Biochemist: The binder covers a largely helical, nonpolar surface on an N-terminal thiamine pyrophosphate-binding domain from a Thorarchaeota archaeon.

The target is: MNTTKFGVPGSLLKDHIGDADIPCTDEGEAMAMACGAWLAGKEPSVYMQNSGLGNCVDIITSLYKPYKIPLPKLLLSLRRKPEHHRFMGSITVKLLRLLEYPQGKVTIIEEK

The starting minibinder is: DYGVIKYFMKALKYLFKVPTAEALERLADVMEDNYPPDPDFLRILELIIEILREILEKYKKQGDEKRAKEIENAIKRFEEMKAAYKAALRRRQ

Structure prediction before any mutation:
Amino acid sequence: MNTTKFGVPGSLLKDHIGDADIPCTDEGEAMAMACGAWLAGKEPSVYMQNSGLGNCVDIITSLYKPYKIPLPKLLLSLRRKPEHHRFMGSITVKLLRLLEYPQGKVTIIEEK
Amino acid sequence: DYGVIKYFMKALKYLFKVPTAEALERLADVMEDNYPPDPDFLRILELIIEILREILEKYKKQGDEKRAKEIENAIKRFEEMKAAYKAALRRRQ
């Protein structure tokens, strides 16, 4: 089965983006396109910077959860430098827990 | 657009590029099995039906009877959901 990836490109993510990727202008759009791909019988993946997860709260709580659509595999890039990114990293983990995002579907890629 | 309609519009745009019977059945299952109390639900059903009627006419013009039948079956299922939902709304205050 072909895996279709949607997302907002970033430098850390370019090595993880394949030929079938569909770049999106925002993280909400990526999640919406992933829903369409799942309905079409594909296994969607979504990639974004960790701060973009906040832009997905609305679609997760308004579309995915109420309609019981499986959340896509999620590839998050995480910066820990400069120091303000450490706070965002902590928030990202807490937000994933609050949304009950399946742990087996989340991959975090850290920038060195 | 507001609420869930904007997200459905984008998802449906992807889905309806190649509307297979399996994809249409999955969409119908999702809509039928998960009746959320969402004021946009009726409008989403109306949009789905409208798009499917355009696709049906396309397949009829192409003489693709198998694809046309699949689309007709899907339209019927969504129309039945719409009628049931309208009846449920009328029984509310």

Structural biologist: The binder's first two helices make most of the contacts. All structures and outcomes here are computed predictions, and real binding may differ.

Biochemist: Take the binder's Ala11→Lys, in helix 1, where alanine rests against target Cys35.

Structural biologist: That is predicted to diminish binding sharply. No reliable pose emerges, probably because a long, charged side chain cannot fit this snug site.

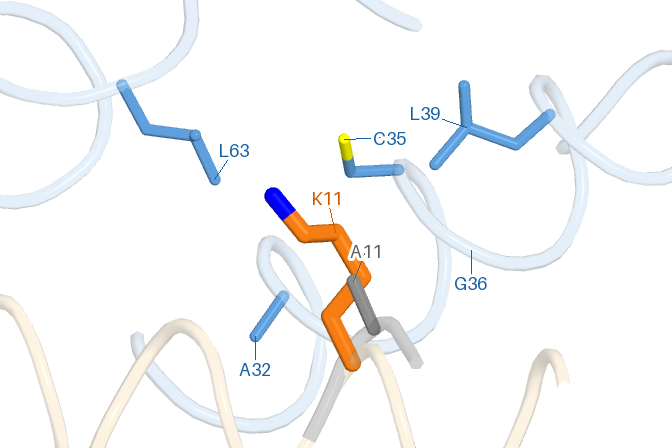
Ala11→Lys near target Cys35 and Leu63, with the old side chain gray, the new one orange and target residues blue. Only one of the repeated predictions is pictured each time, with dashes for its possible hydrogen bonds; the text follows the consensus of the predictions, so the two can differ.

Biochemist: What about Phe8→Asn with Leu15→Phe? In helix 1, Phe8 touches target Leu63 and Tyr67, and Leu15 touches target Leu39 and Ala40.

Structural biologist: Expected affinity is greatly reduced, and the placement becomes uncertain. Either polarity at 8 or bulk at 15 could be responsible.

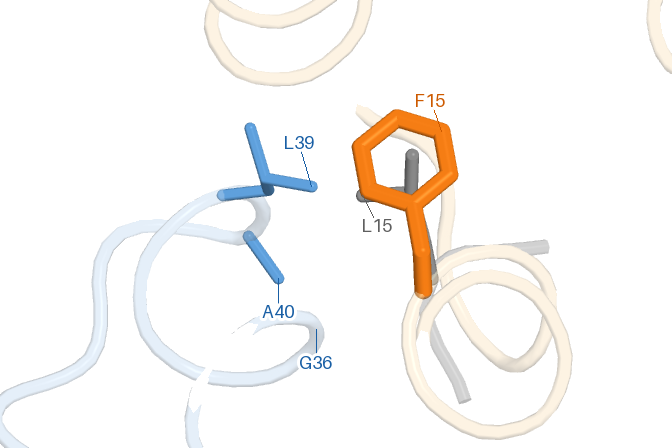
Leu15→Phe beside target Gly36, Leu39 and Ala40.

Biochemist: And Tyr7→Ser with Asn34→Thr? Tyr7 lies against target Ile59 and hydrogen-bonds to Asp58, while Asn34, in helix 2, hydrogen-bonds to target Lys68 and the Tyr67 backbone.

Structural biologist: The pair is predicted to diminish binding. Serine touches only target Leu63, and threonine only Tyr67. The lost hydrogen bonds may explain it, though both positions are suspects.

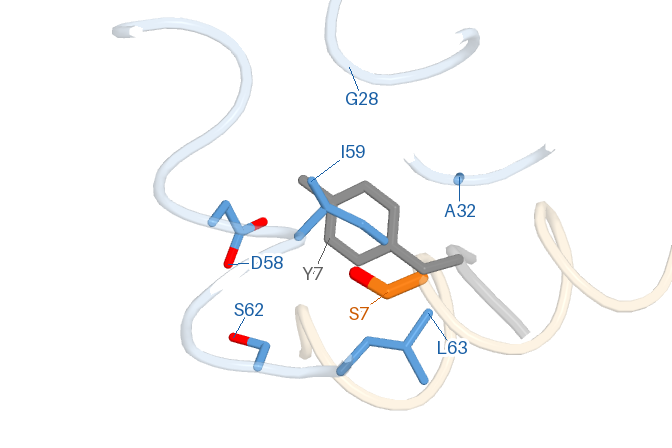
Tyr7→Ser near target Asp58, Ile59 and Leu63.

Biochemist: How does Tyr35→Phe with Met81→Ile fare? Neither the loop tyrosine nor the helix 4 methionine steadily touches the target.

Structural biologist: This variant is expected to reduce affinity. Phe35 reaches target Tyr67, but binder Phe8 loses its contacts, which suggests an unhelpful shift in packing.

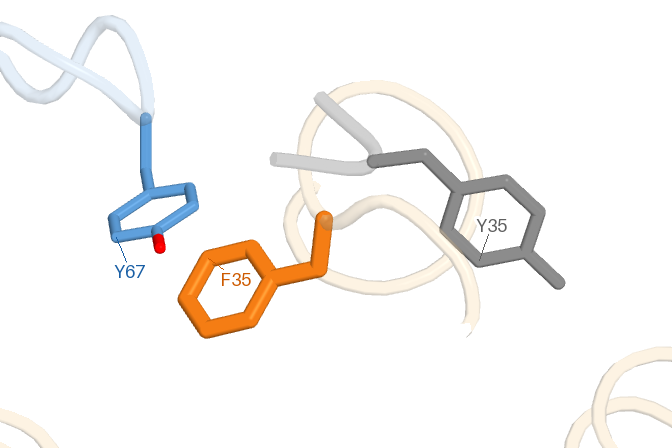
Tyr35→Phe beside target Tyr67.

Biochemist: What of Lys10→Ile, in helix 1? The lysine lies against target Glu29 and Ala32.

Structural biologist: It is predicted to boost binding and becomes the parent sequence. Isoleucine keeps both contacts and adds target Met33, while binder Tyr7 gains Ala32. Despite the nearby glutamate, this patch seems to favor nonpolar packing over positive charge.

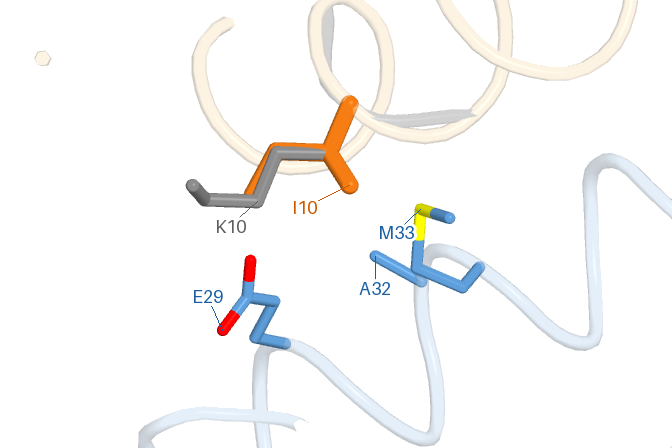
Lys10→Ile beside target Glu29, Ala32 and Met33.

Biochemist: Then Phe8→Met with Val30→Tyr? Phe8 meets target Leu63 and Tyr67, and Val30, in helix 2, nestles among target Trp38, Tyr67 and Ile69.

Structural biologist: Predicted binding is severely diminished, with no trustworthy pose. Tyrosine may overfill the valine's space, but this variant cannot separate the two replacements.

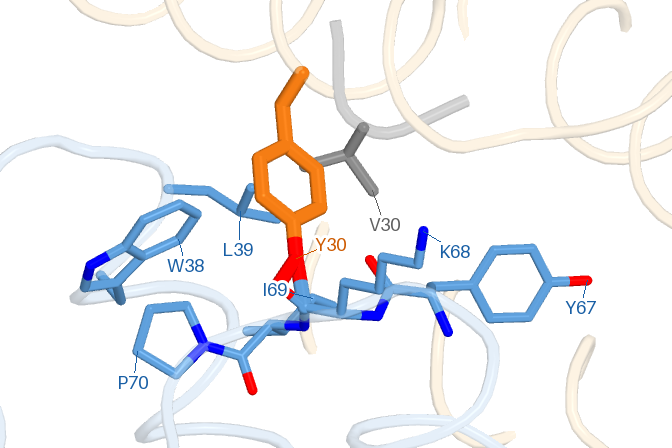
Val30→Tyr among target Trp38, Tyr67 and Ile69.

Biochemist: And Val30→Ser alone, among those same target residues?

Structural biologist: It is expected to reduce affinity greatly. Serine only grazes them, so a small polar group apparently leaves this hydrophobic site underfilled.

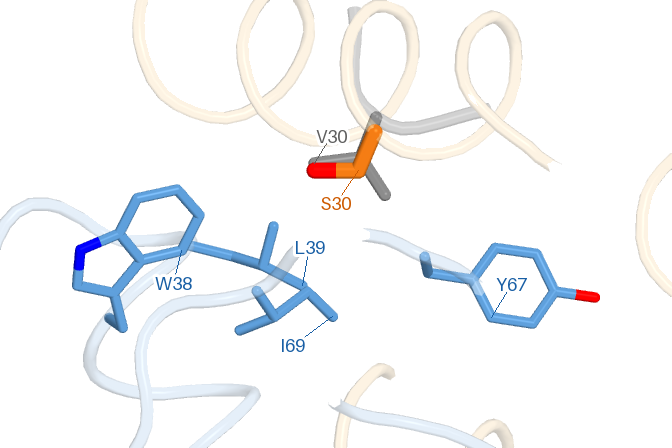
Val30→Ser among target Trp38, Leu39, Tyr67 and Ile69.

Biochemist: Consider Tyr7→His. The tyrosine now touches target Ala32, Asp58 and Ile59, hydrogen-bonding to the aspartate.

Structural biologist: Predicted binding is about the same, so the parent sequence stays. Histidine retains the Asp58 bond and the Ile59 contact, suggesting that another hydrogen-bonding ring can serve.

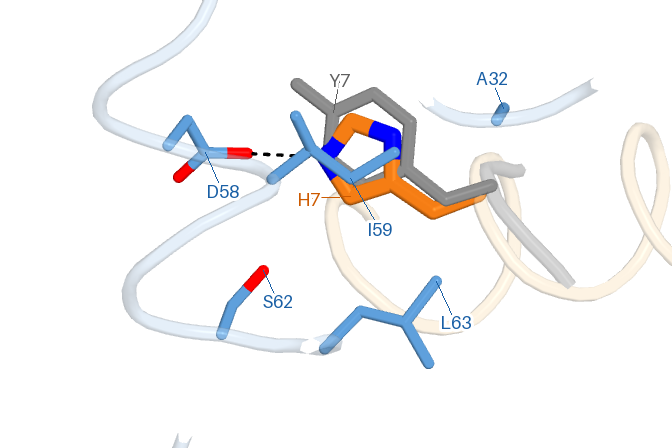
Tyr7→His beside target Asp58 and Ile59.

Biochemist: What about Ala74→Ser, in helix 4, where alanine has no steady target contact?

Structural biologist: Expected affinity hardly moves. Serine also stays clear of the target, and the parent sequence keeps alanine.

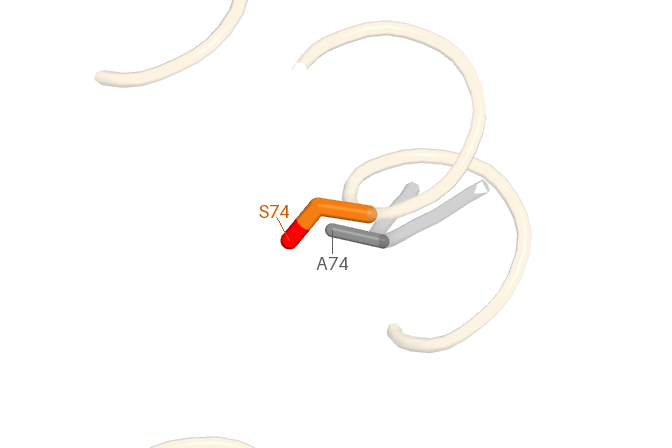
Ala74→Ser, with no target residue close enough to show.

Biochemist: And Tyr14→Ile with Val18→Asp? Tyr14, in helix 1, covers target Phe6, Met33, Gly36 and Ala37, while loop residue Val18 makes no lasting contact.

Structural biologist: Together they are expected to enhance affinity, and both enter the parent sequence. Ile14 keeps all those contacts except Phe6, and Asp18 makes none. Binder Asp38 also takes over from Phe41 against target Tyr67. Isoleucine may suit the shallow patch, or aspartate the loop, so neither gets sole credit.

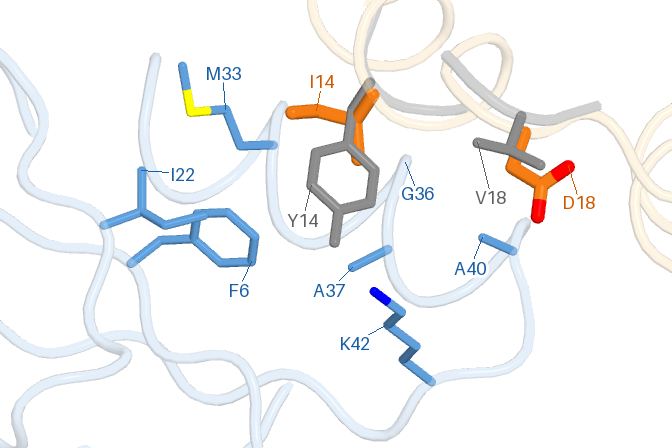
Tyr14→Ile and Val18→Asp, with target Phe6, Met33, Gly36 and Ala37.

Biochemist: What if Ala74→Ser comes with Phe78→Thr? Both sit in helix 4, without steady target contacts.

Structural biologist: That is predicted to diminish binding greatly, although neither new residue reaches the target. Since Ser74 alone is tolerated in the earlier parent sequence, suspicion falls on losing Phe78, which may support the binder's fold.

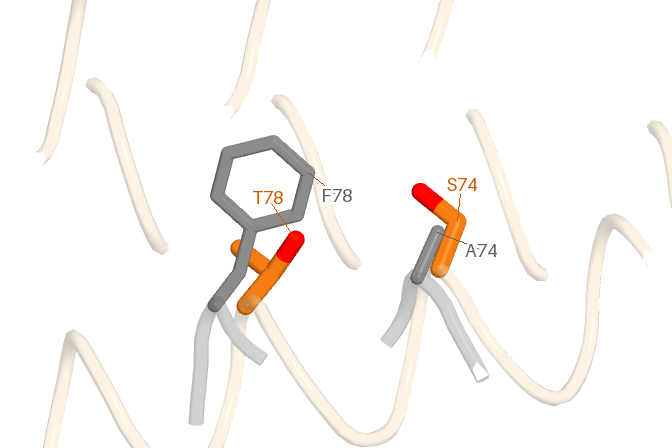
Ala74→Ser and Phe78→Thr, with no target residue nearby.

Biochemist: And Glu70→Asp, also in helix 4 and off the interface?

Structural biologist: Expected affinity is essentially unchanged, and it is not adopted. Aspartate keeps the charge and likewise misses the target.

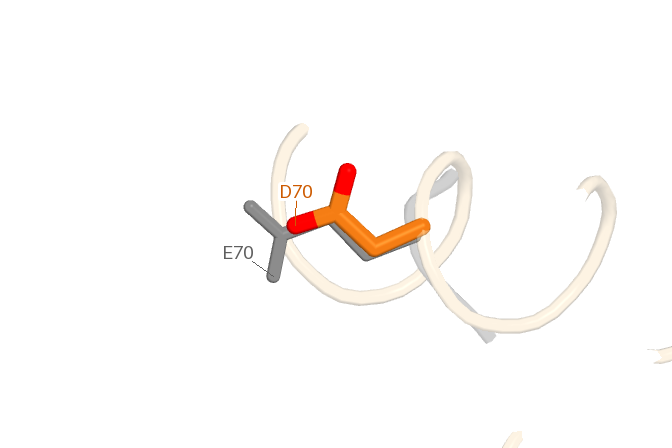
Glu70→Asp, with no target residue in range.

Biochemist: How about Val4→Ile with Tyr7→Phe? Val4, in helix 1, touches target Ser62 and Leu63, and Tyr7 hydrogen-bonds to target Asp58.

Structural biologist: The prediction is diminished binding. Ile4 loses Ser62, and Phe7 still lies against Asp58 and Ile59 but cannot donate the hydrogen bond. Either loss could matter, and a new bond from binder Tyr2 to target Asp26 apparently does not compensate.

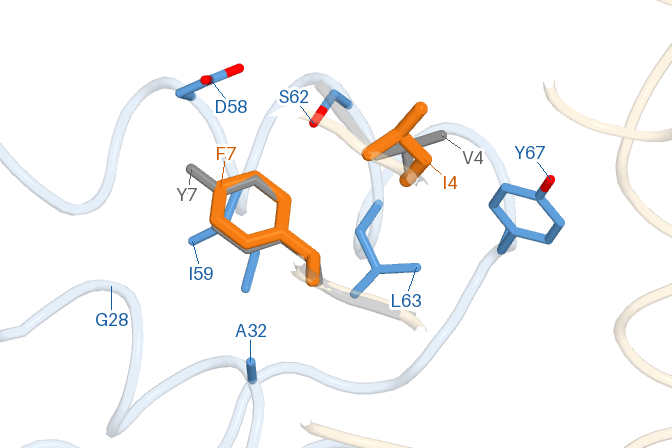
Tyr7→Phe and Val4→Ile near target Asp58, Ile59, Ser62 and Leu63.

Biochemist: Take Arg26→Ala with Met31→Gln, in helix 2. Arg26 lies along target Trp38 and Leu39, hydrogen-bonding to the Trp38 backbone, and Met31 touches target Tyr67.

Structural biologist: They are expected to reduce affinity steeply, and no dependable pose results. Alanine cannot supply arginine's reach or bond, and glutamine is more polar than methionine, so either may contribute.

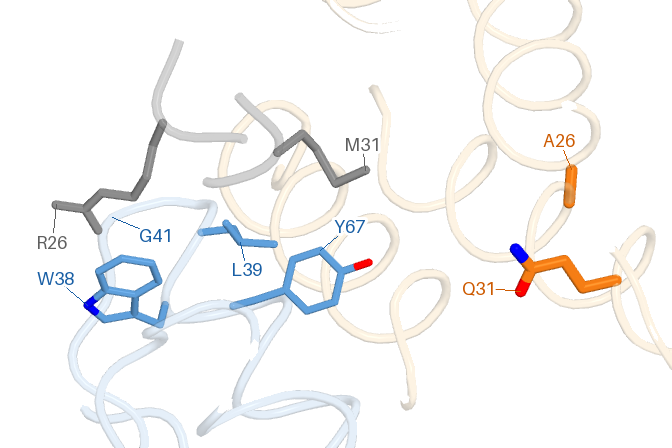
Arg26→Ala and Met31→Gln, overlaid on the parent pose, with target Trp38, Leu39 and Tyr67.

Biochemist: What does Ala84→Ile do? This helix 4 alanine has no steady target contact.

Structural biologist: It leaves predicted binding much as it is, and is set aside. Isoleucine makes no contact either, and the binder seems to accommodate its bulk.

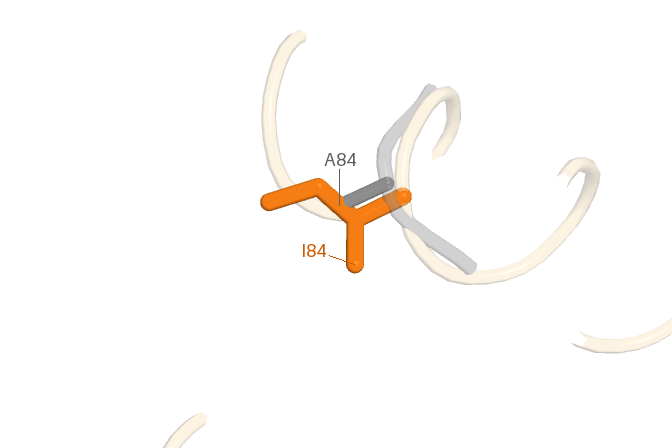
Ala84→Ile, with no target residue close by.

Biochemist: And Leu15→Ala, where leucine meets target Leu39 and Ala40?

Structural biologist: Expected affinity holds roughly level, and the parent sequence keeps leucine. Alanine touches target Gly36 and Leu39, so a small nonpolar group appears sufficient.

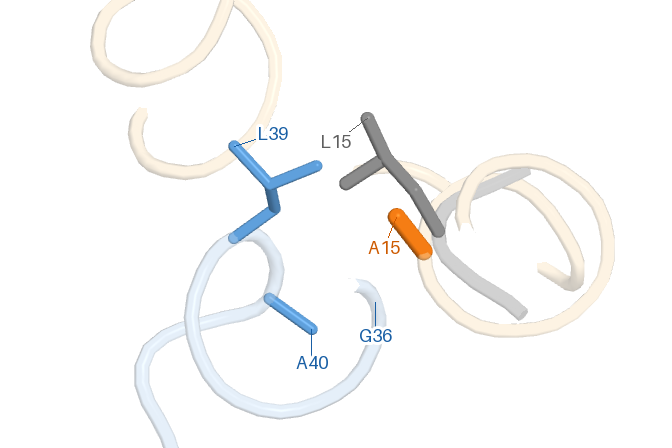
Leu15→Ala beside target Gly36, Leu39 and Ala40.

Biochemist: What about Phe8→Met with Ala74→Ser? Phe8 contacts target Leu63 and Tyr67, whereas Ala74 is off the interface.

Structural biologist: Little change in binding is predicted, and neither is kept. Methionine merely brushes Leu63, so the ring seems dispensable. That points to Val30→Tyr as the likelier problem in the earlier pairing, although the parent sequence differs.

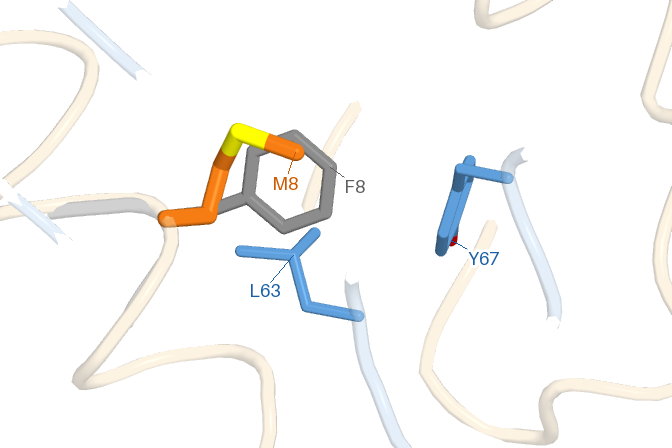
Phe8→Met near target Leu63 and Tyr67.

Biochemist: And Tyr7→Leu with Arg26→Lys? The old residues hydrogen-bond to target Asp58 and the Trp38 backbone, respectively.

Structural biologist: A large reduction in affinity is expected, and the binder has no convincing placement. Leucine cannot make the first bond, and lysine may not reproduce arginine's geometry in the second. Their shares are unresolved.

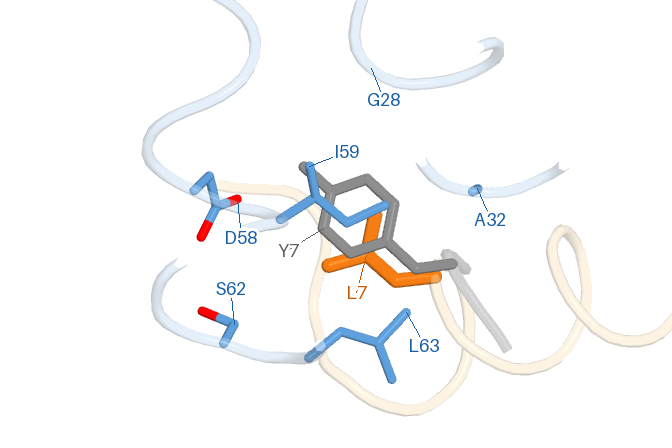
Tyr7→Leu near target Ala32, Asp58 and Ile59.

Biochemist: What of Leu27→Ala with Ile44→Lys? Leu27, in helix 2, touches target Leu39, and Ile44, in helix 3, only skims target Tyr67.

Structural biologist: This is predicted to diminish binding drastically. The binder adopts a different pose, with Ala27 out of contact and Lys44 against target Trp38 and Leu39, hydrogen-bonding to the Trp38 backbone. Removing hydrophobic side chains may disturb how the helices pack.

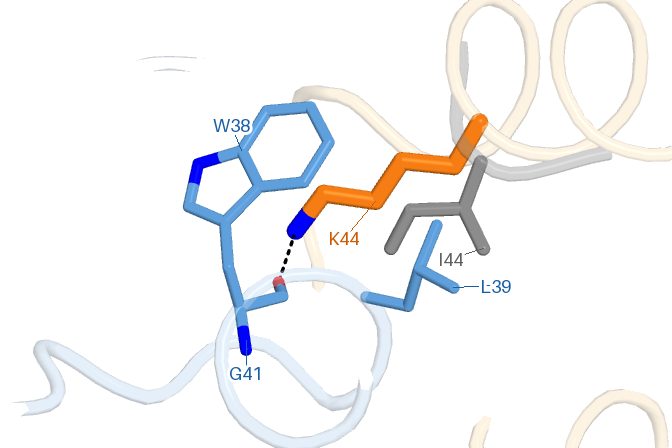
Ile44→Lys near target Trp38 and Leu39, with the old binder overlaid on the new pose.

Biochemist: Which design comes out best overall?

Structural biologist: The one carrying Lys10→Ile, Tyr14→Ile and Val18→Asp. Together they are expected to enhance affinity greatly over the start, with a confidently modelled interface.

Its sequence is: DYGVIKYFMIALKILFKDPTAEALERLADVMEDNYPPDPDFLRILELIIEILREILEKYKKQGDEKRAKEIENAIKRFEEMKAAYKAALRRRQ

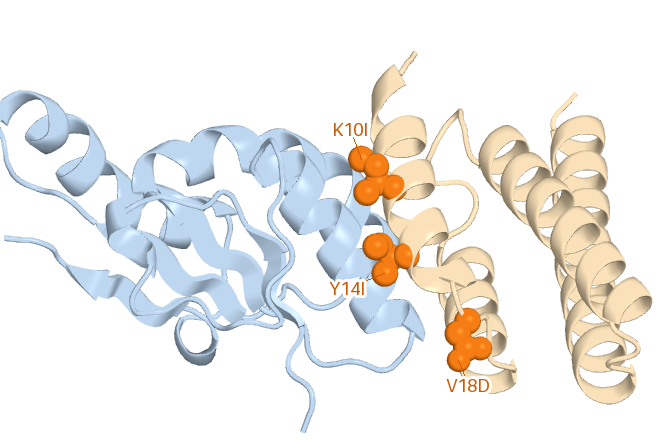
The final complex, with the target pale blue, the binder pale orange and the side chains that differ from the start as orange spheres.

Biochemist: So what does this target want from a binder?

Structural biologist: The predictions favor compact nonpolar side chains along helix 1: isoleucine at 10 against target Ala32 and Met33, alanine at 11 against Cys35, and isoleucine at 14, seen only alongside Asp18. Position 7 appears to want a ring that hydrogen-bonds to target Asp58, either tyrosine or histidine. Position 8 tolerates methionine, and 15 alanine.

In helix 2, they favor valine at 30, filling the space among target Trp38, Tyr67 and Ile69. Arg26 and Leu27 are worth keeping, though the evidence comes only from paired replacements. Avoid lysine at 11, serine and probably bulky rings at 30, and the loss of large hydrophobic residues such as Phe78 that may hold the binder in shape.